# Side-chain replacements in a minibinder against a bacterial DUF3791 domain-containing protein

The binder covered a largely helical surface of a bacterial DUF3791 domain-containing protein, where hydrophobic side chains lay between charged residues and a glycine-rich loop. None of these designs was made or assayed, so all structures and binding effects are predictions.

Target sequence: MVKKLKLPEGEGGMTKTDRNILEYIVVCISEFAVRYGMHMKDAYIYLKQYKGIEFLKEFYDVEHTLSFDDVLDDLYAICRKNGGAA

Starting binder, 94 residues: SPIEAAAKVMIQLINEAKNPNELFAIFIMADVFFDMQEETSDEEYVKKVSKELILALKKRFEKIAKSDDDDDDDDDIDYDELEDALNEKLKSLQ

In silico complex, binder last:
């Protein structure tokens, strides 16, 4: 399952938190793409453009404890608030 | 440096990737990580390391596309999408 790709631990320059956030963001983009019938590239471009990626980085501590249905609702709402069309 | 160490980790993932979906996931993680670093690091240095990583992604993509077995499948693939994303990112880093 490609969306469960894990960053190796150990000596990287990334903190453990950074790795967790990056892995989480990839999964959220994949789930968003599935819910809204988009290719992964288009979902990433949309979420990045309308502050969805920023939202996930900023609120990771809360969002990663929620169901994906709730997370995707939050992403949809934040993107629409910031100018997204759908 | 921390940025170079992170790039080495991502190059390791790139060399182990088996399909375009895994490469696209690595591309997303790298893109997001380097955006986070540009807020706290020298922009030109981050661009240099990003460029090296995108070139590694392109090299691996070409190997996977060339050796794809084709029995199937199918899927999904996003070879064109991934190639476009990599080329566009590389162009923005020039």
């Amino acid at each position: 399952m490609v969306k469960k790709l894990k960053l190796p631990e150990g000596e990287g320059g990334m903190t453990k938190t950074d790795r967790n956030i990056l892995e989480y963001i990839v999964v959220c983009i994949s789930e968003f793409a599935v819910r809204y019938g988009m290719h992964m590239k288009d979902a990433y471009i949309y979420l990045k453009q309308y502050k969805g990626i920023e939202f996930l980085k900023e609120f990771y501590d809360v969002e990663h404890t929620l169901s994906f249905d709730d997370v995707l609702d939050d992403l949809y709402a934040i993107c629409r608030k910031n100018g997204g069309a759908a | 440096s921390p940025i170079e160490a992170a790039a080495k980790v991502m190059i390791q993932l790139i060399n182990e990737a088996k399909n375009p979906n895994e490469l696209f996931a690595i591309f997303i993680m790298a893109d997001v990580f380097f955006d986070m670093q540009e807020e706290t690091s020298d922009e030109e240095y981050v661009k240099k390391v990003s460029k090296e990583l995108i070139l590694a992604l392109k090299k691996r993509f070409e190997k996977i596309a060339k050796s794809d077995d084709d029995d199937d499948d199918d899927d999904d693939i996003d070879y064109d999408e991934l190639e476009d994303a990599l080329n566009e990112k590389l162009k923005s880093l020039q």

Residues belong to the binder unless marked as the target's.

## Trial 1: A25->L, I26->L, D35->E, M36->I

These helix 2 replacements came out far behind the starting design in the prediction. L25 reached target M40, and E35 added a salt bridge with target K57. However, L26 lost target L5 and F24 lost target M40, suggesting that the leucines disturbed neighbouring packing.

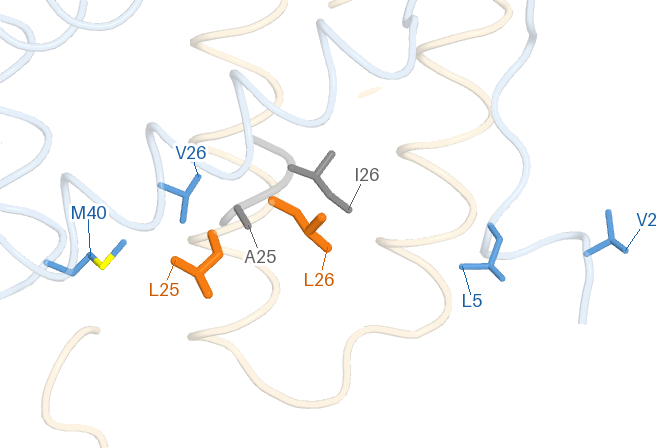
A25->L and I26->L near target L5, V26 and M40, with old side chains gray, new ones orange and target residues blue. Throughout, dashed lines are the polar contacts of just the one model drawn; the text goes by what most predictions agree on, which may be fewer bonds.

## Trial 2: Q12->M, V32->Y

This pair ranked far lower, and no reliable complex was obtained. Q12 in helix 1 had only grazed the target, whereas V32 in helix 2 had nestled against target L22, I25 and Y44. A tyrosine ring was probably too large for that site.

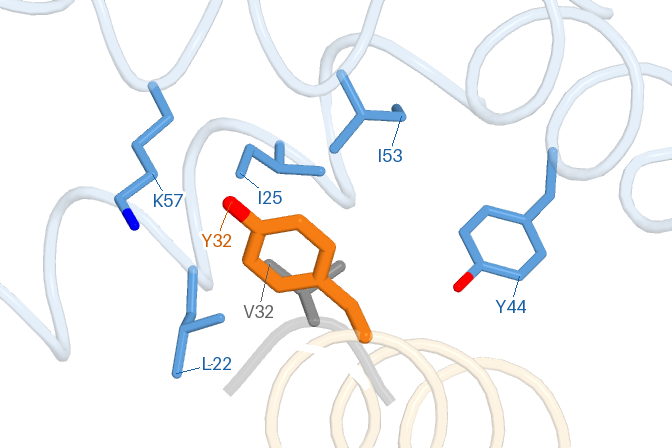
V32->Y among target L22, I25, Y44 and I53.

## Trial 3: V9->E, E16->K

Together, these helix 1 replacements were predicted to be beneficial, giving a new best design so far. E9 kept the valine's contact with target P8 but not M14, and L13 gained target L5. Position 16 made no stable contact in either form. The contacts did not clearly explain the gain.

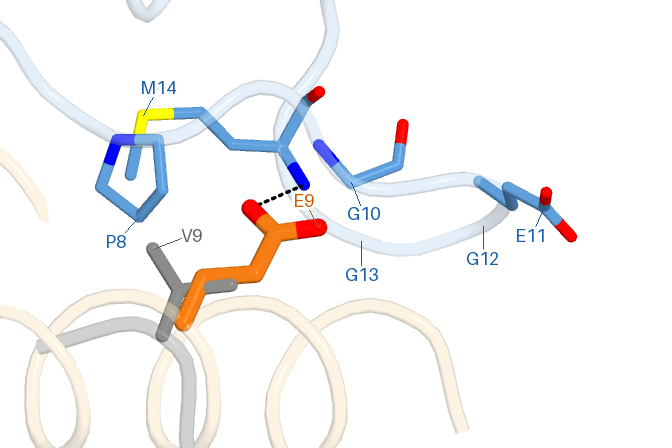
V9->E beside target P8 and M14.

## Trial 4: K59->E, D75->L, E81->D, A85->M

The design ranked higher, and all four replacements were carried forward. In helix 4, D81 hydrogen-bonded to target H39, replacing the glutamate's backbone hydrogen bond with target K41. M85 reached across target K41 and Y44, where alanine had offered little, and D84 gained a salt bridge with target K41. Positions 59 and 75 lay outside the interface, so firmer anchoring of helix 4 was the likeliest explanation.

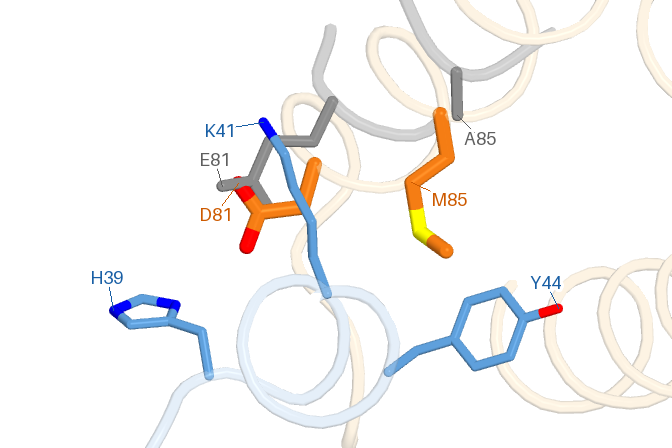
E81->D and A85->M with target H39, K41 and Y44.

## Trial 5: A6->S, E22->I, I28->E, D35->S

The prediction placed this set behind the best design so far. S6 hydrogen-bonded to the backbone of target G13 and M14, while position 22 stayed peripheral. In helix 2, E28 lost target V26 and brought a charge to a hydrophobic patch, and S35 traded the salt bridge with target K48 for a hydrogen bond to target K57. Either loss could have outweighed the new bonds.

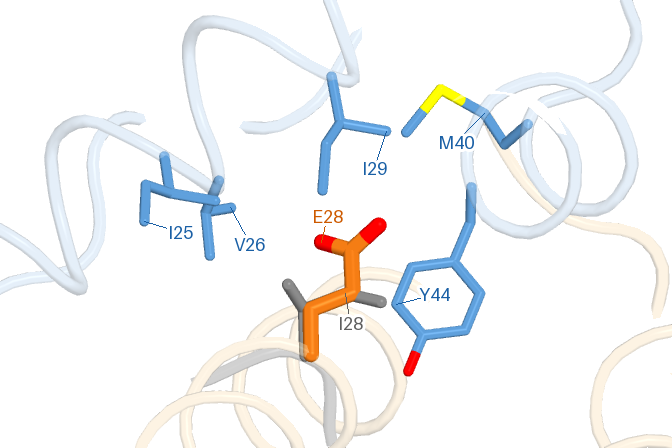
I28->E near target V26, I29 and Y44.

## Trial 6: E9->Q, D31->G, D81->N, D84->R

Removing these four acids was predicted to be deleterious. G31 gave up a hydrogen bond to target Y44 and a salt bridge to target K48. N81 lost the hydrogen bond to target H39, and R84 the bridge to target K41. Q9 moved from target P8 to G12 and M14. The lysine-bearing side of the target appeared to favor acidic partners.

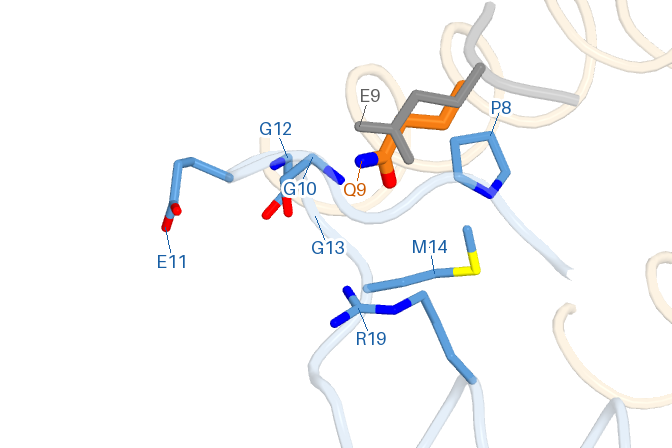
E9->Q near target P8, G12 and M14.

## Trial 7: E9->V, M29->G, F33->E, D84->Y

This combination ranked much lower, and the binder shifted. M29 had spanned target L5, L7, L22, E23 and V26, a surface glycine could not cover. E33 lost the phenylalanine's contacts with target M14 and L22. V9 touched target G13 and M14, and Y84 lay against target K41 without a salt bridge. Stripping hydrophobic bulk from helix 2 probably cost most.

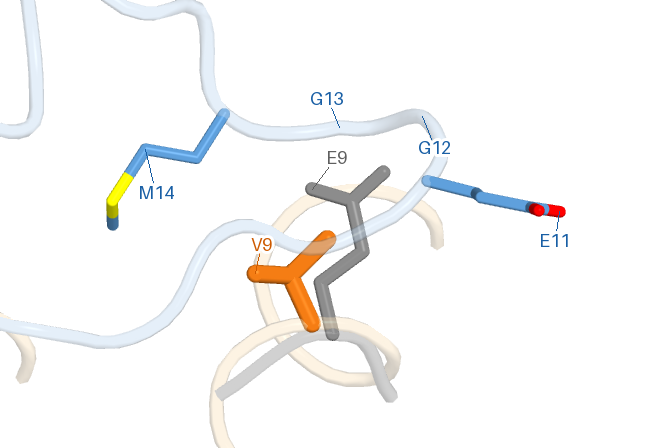
E9->V near target G13 and M14, with the old binder laid onto the new pose.

## Trial 8: P2->V, A6->G

The two helix 1 replacements came out behind in the prediction. Position 2 remained marginal, but G6 only brushed target G13 and M14, against which alanine had rested. Glycine may also have weakened the helix.

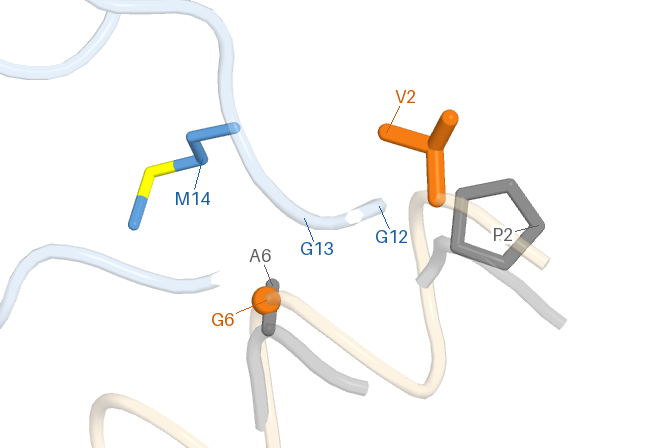
A6->G and P2->V beside target G12, G13 and M14.

## Trial 9: I28->E, V32->F, F33->Y, M36->R

This helix 2 variant ranked far lower and could not be placed reliably on the target. The original residues had formed a hydrophobic strip facing target M14, L22, V26, Y44 and K57. As in trial 2, an aromatic residue at position 32 accompanied loss of the pose, although the added charges could also have contributed.

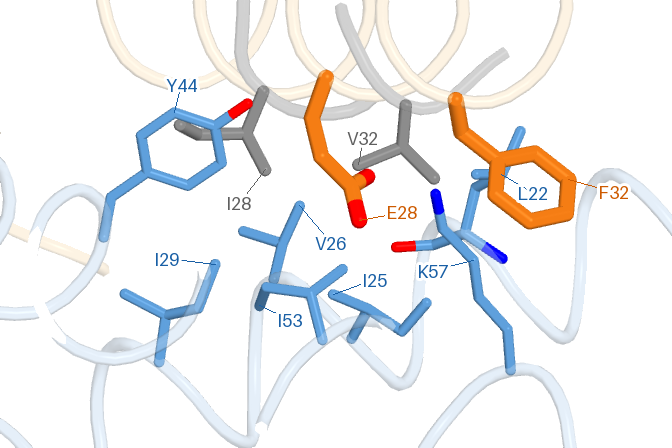
I28->E and V32->F near target L22, I25, V26 and Y44.

## Trial 10: A6->L, M29->K, F33->M, D81->E

These replacements were predicted to be strongly deleterious. K29 formed a salt bridge with target E23 but released target L5 and L7. L6 and M33 still touched target M14, and E81 kept the hydrogen bond to target H39. Yet the binder moved, and L13 lost target L7 and P8, perhaps because the bulkier L6 displaced helix 1.

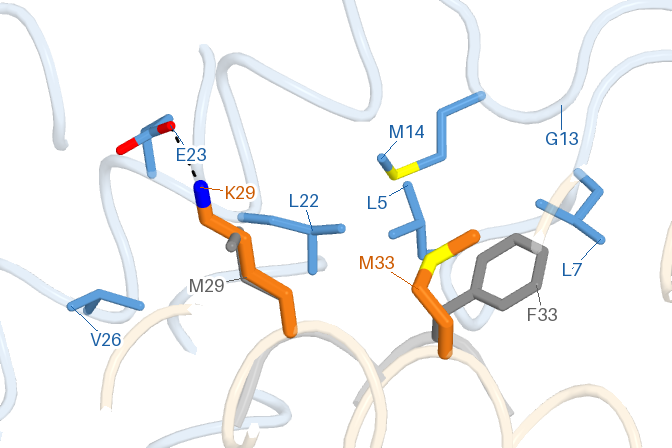
M29->K and F33->M near target M14, L22 and E23.

## Trial 11: P2->V, M29->K

The pair was predicted to be neutral and was not retained. V2 rested on target G13. K29 again bridged to target E23 while its aliphatic stem lay along target L22 and V26, apparently offsetting the lost contacts with target L5 and L7. The lysine alone was therefore unlikely to explain trial 10.

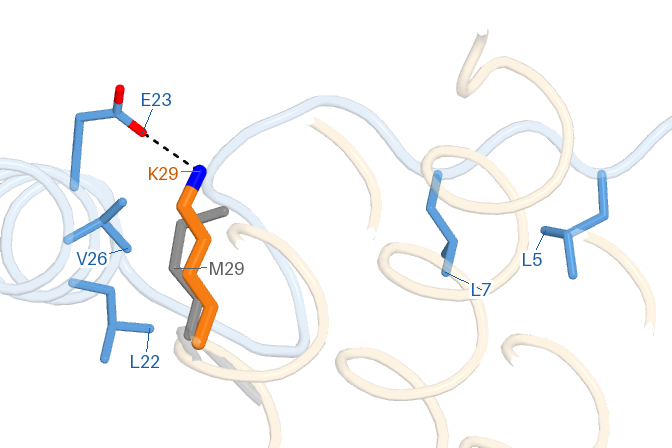
M29->K with target L22, E23 and V26.

## Trial 12: I28->V, D31->N, F33->L, D35->R

Here the design fell far behind in the prediction. V28 kept the isoleucine's partners, but L33 no longer reached target L22. Neither N31 nor R35 preserved a salt bridge to target K48, and N31 also lost the hydrogen bond to target Y44. Helix 2 thus appeared to lose both packing and charge complementarity.

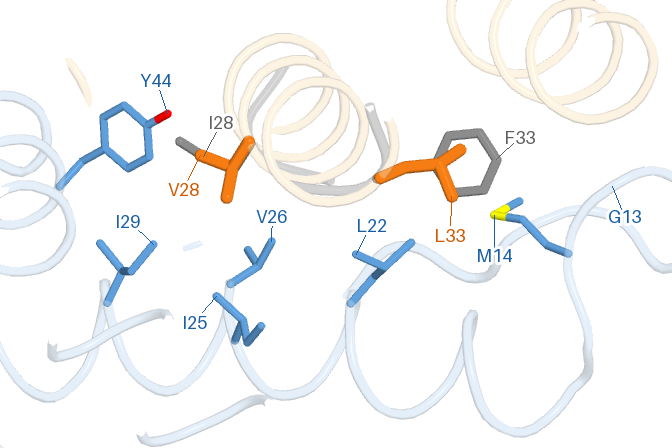
I28->V and F33->L near target M14, L22, V26 and Y44.

## Trial 13: L13->F, D31->A, M36->I, E39->D

This set ranked lower than the best design so far. F13 still met target L7 and P8, I36 still met target K57, and position 39 lost only a glancing contact. The clearest loss was at A31, which had no carboxylate for target Y44 and K48.

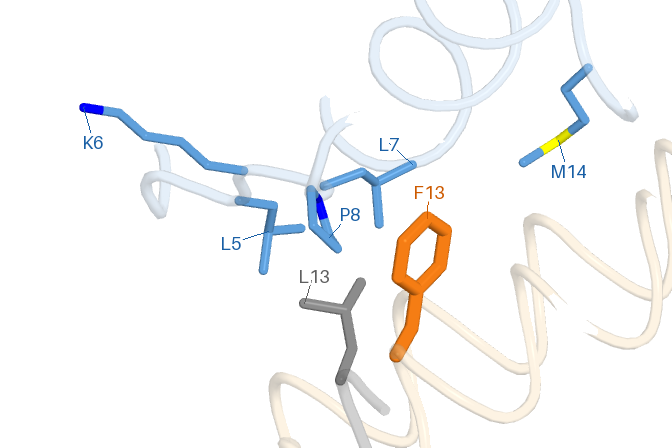
L13->F beside target L7 and P8.

## Trial 14: P2->V, A5->G, M29->K, E44->K

The four replacements came out ahead in the prediction and were carried forward. The binder shifted, with K29 bridging to target E23 and E9 leaving target P8 for M14 and a salt bridge with target R19. A25 gained target V26. V2 and G5 only skimmed the target loop, and K44 in helix 3 made no stable contact. Since P2->V with M29->K had been neutral, the gain seemed to require A5->G, E44->K or both, perhaps through the altered pose.

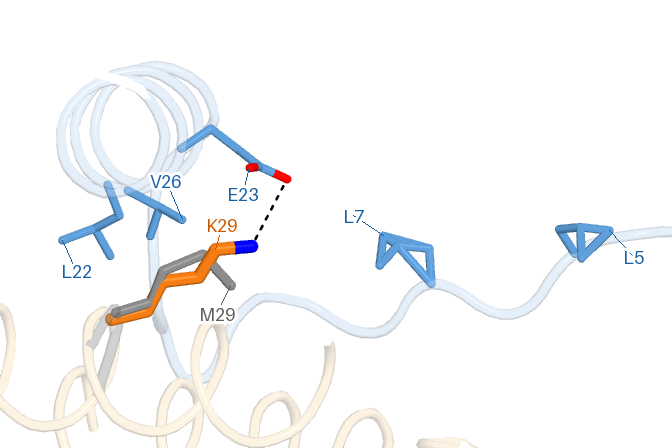
M29->K among target L5, L7, L22, E23 and V26.

## Trial 15: A6->G, Y45->E

This pair was predicted to be deleterious relative to the trial 14 design. Position 6 now made little contact in either form, and position 45 in helix 3 made none that persisted. Helix 2 nevertheless lost contacts with target D18, V26 and Y44, suggesting an indirect effect through the binder's fold.

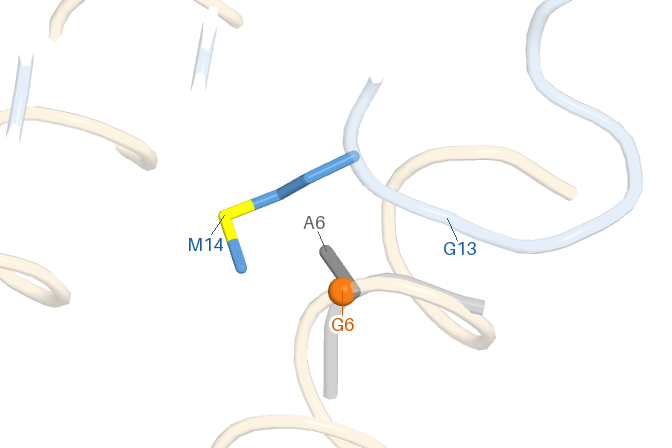
A6->G near target G13 and M14.

## Trial 16: E9->P, K29->Q, F33->M, D81->T

The variant ranked far lower and adopted a shifted pose. P9 and Q29 abolished the salt bridges to target R19 and E23, although Q29 hydrogen-bonded to the backbone of target L5. M33 lost target D18 and L22, and T81 lost its hydrogen bond to target H39. Proline may also have distorted helix 1.

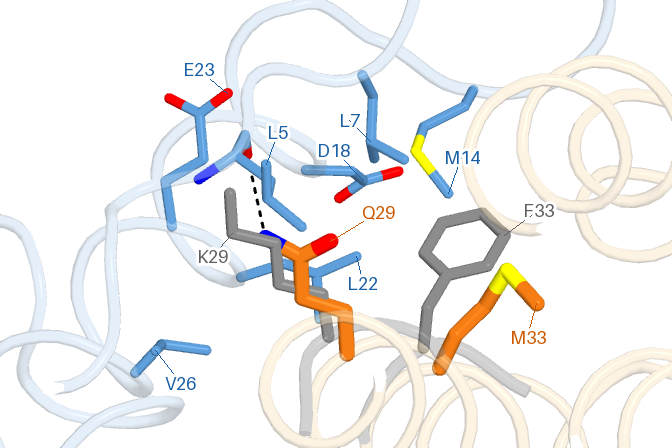
K29->Q and F33->M near target L5, M14, L22 and E23.

## Trial 17: A6->G, A25->K, K29->M, D76->G

In the prediction, these replacements came out behind. M29 gave up the bridge to target E23 without recovering target L5 or L7, while K25 extended to target M40. Positions 6 and 76 remained peripheral. The binder moved and E9 lost target R19, so the two broken ion pairs may explain the decline.

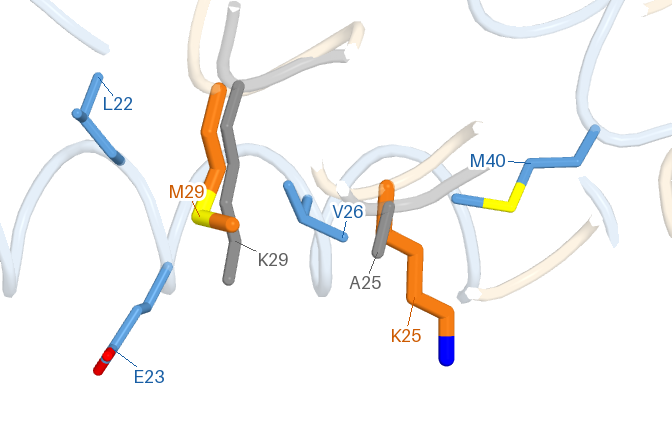
K29->M and A25->K near target E23, V26 and M40.

## Trial 18: K29->M, T40->S, D71->S, D84->E

This set was predicted to be strongly deleterious. M29 regained target L5 and L7 but lost the bridge to target E23, and the shifted pose separated E9 from target R19. E84 preserved the bridge to target K41, and positions 40 and 71 stayed outside the interface. Methionine had served in earlier designs, so the preference for lysine probably depended on context.

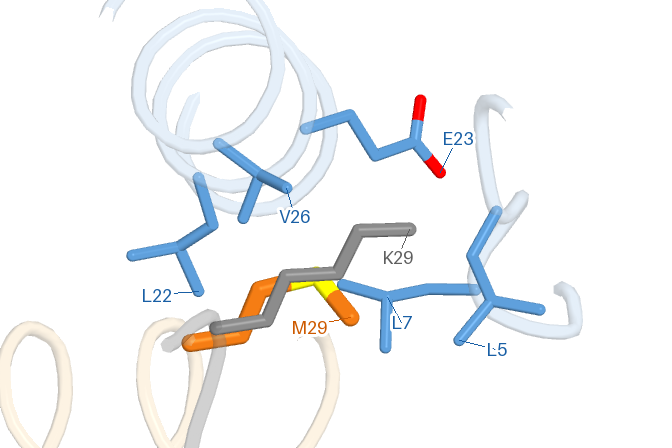
K29->M with target L5, L7, L22 and E23.

## Trial 19: E4->D, I28->L, F33->M, D76->S

These replacements ranked far lower. L28 kept the isoleucine's partners, and positions 4 and 76 made little or no contact. M33 retained target M14 but lost D18 and L22, while D31 and V32 slipped off target Y44. A flexible methionine probably filled this site less well than a flat ring.

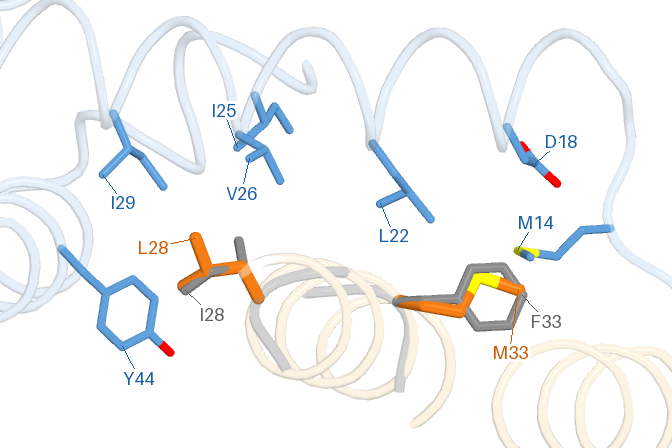
I28->L and F33->M near target M14, D18, L22 and Y44.

## The final design and the target's preferences

The best design overall was that of trial 14, which included the replacements from trials 3 and 4. It ranked far higher than the start and had a confidently predicted interface.

Final sequence: SVIEGAAKEMIQLINKAKNPNELFAIFIKADVFFDMQEETSDEKYVKKVSKELILALKERFEKIAKSDDDDDDDLDIDYDDLEDMLNEKLKSLQ

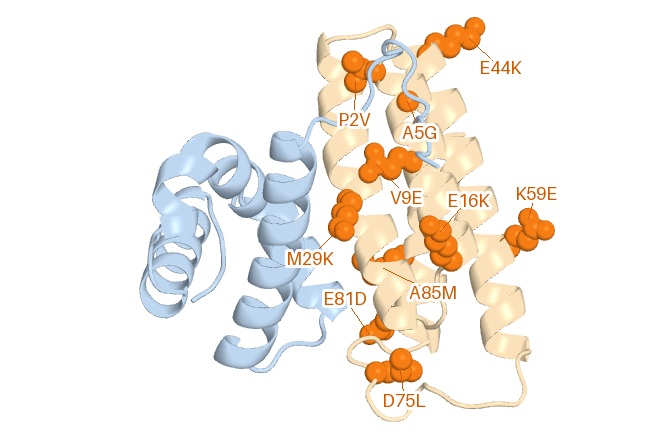
The final complex, with the target pale blue, the binder pale orange and side chains differing from the start as orange spheres.

The predictions favored a hydrophobic core on helix 2: I28 against target V26, I29 and Y44, a compact V32 against target L22, I25 and I53, and an aromatic F33 against target M14 and L22. Around it they favored complementary charges, with E9 facing target R19, K29 facing target E23 in the final pose, and D31 and D35 facing target K48. On helix 4, they favored D81 at target H39, D84 at target K41 and a long hydrophobic M85 across target K41 and Y44.

Because replacements were always combined, these assignments remained inferences. The predictions argued against aromatic bulk at position 32, any tested substitute for F33, charge at position 28, larger side chains at position 25, glycine at position 6 and removal of the acids facing target K41 and K48.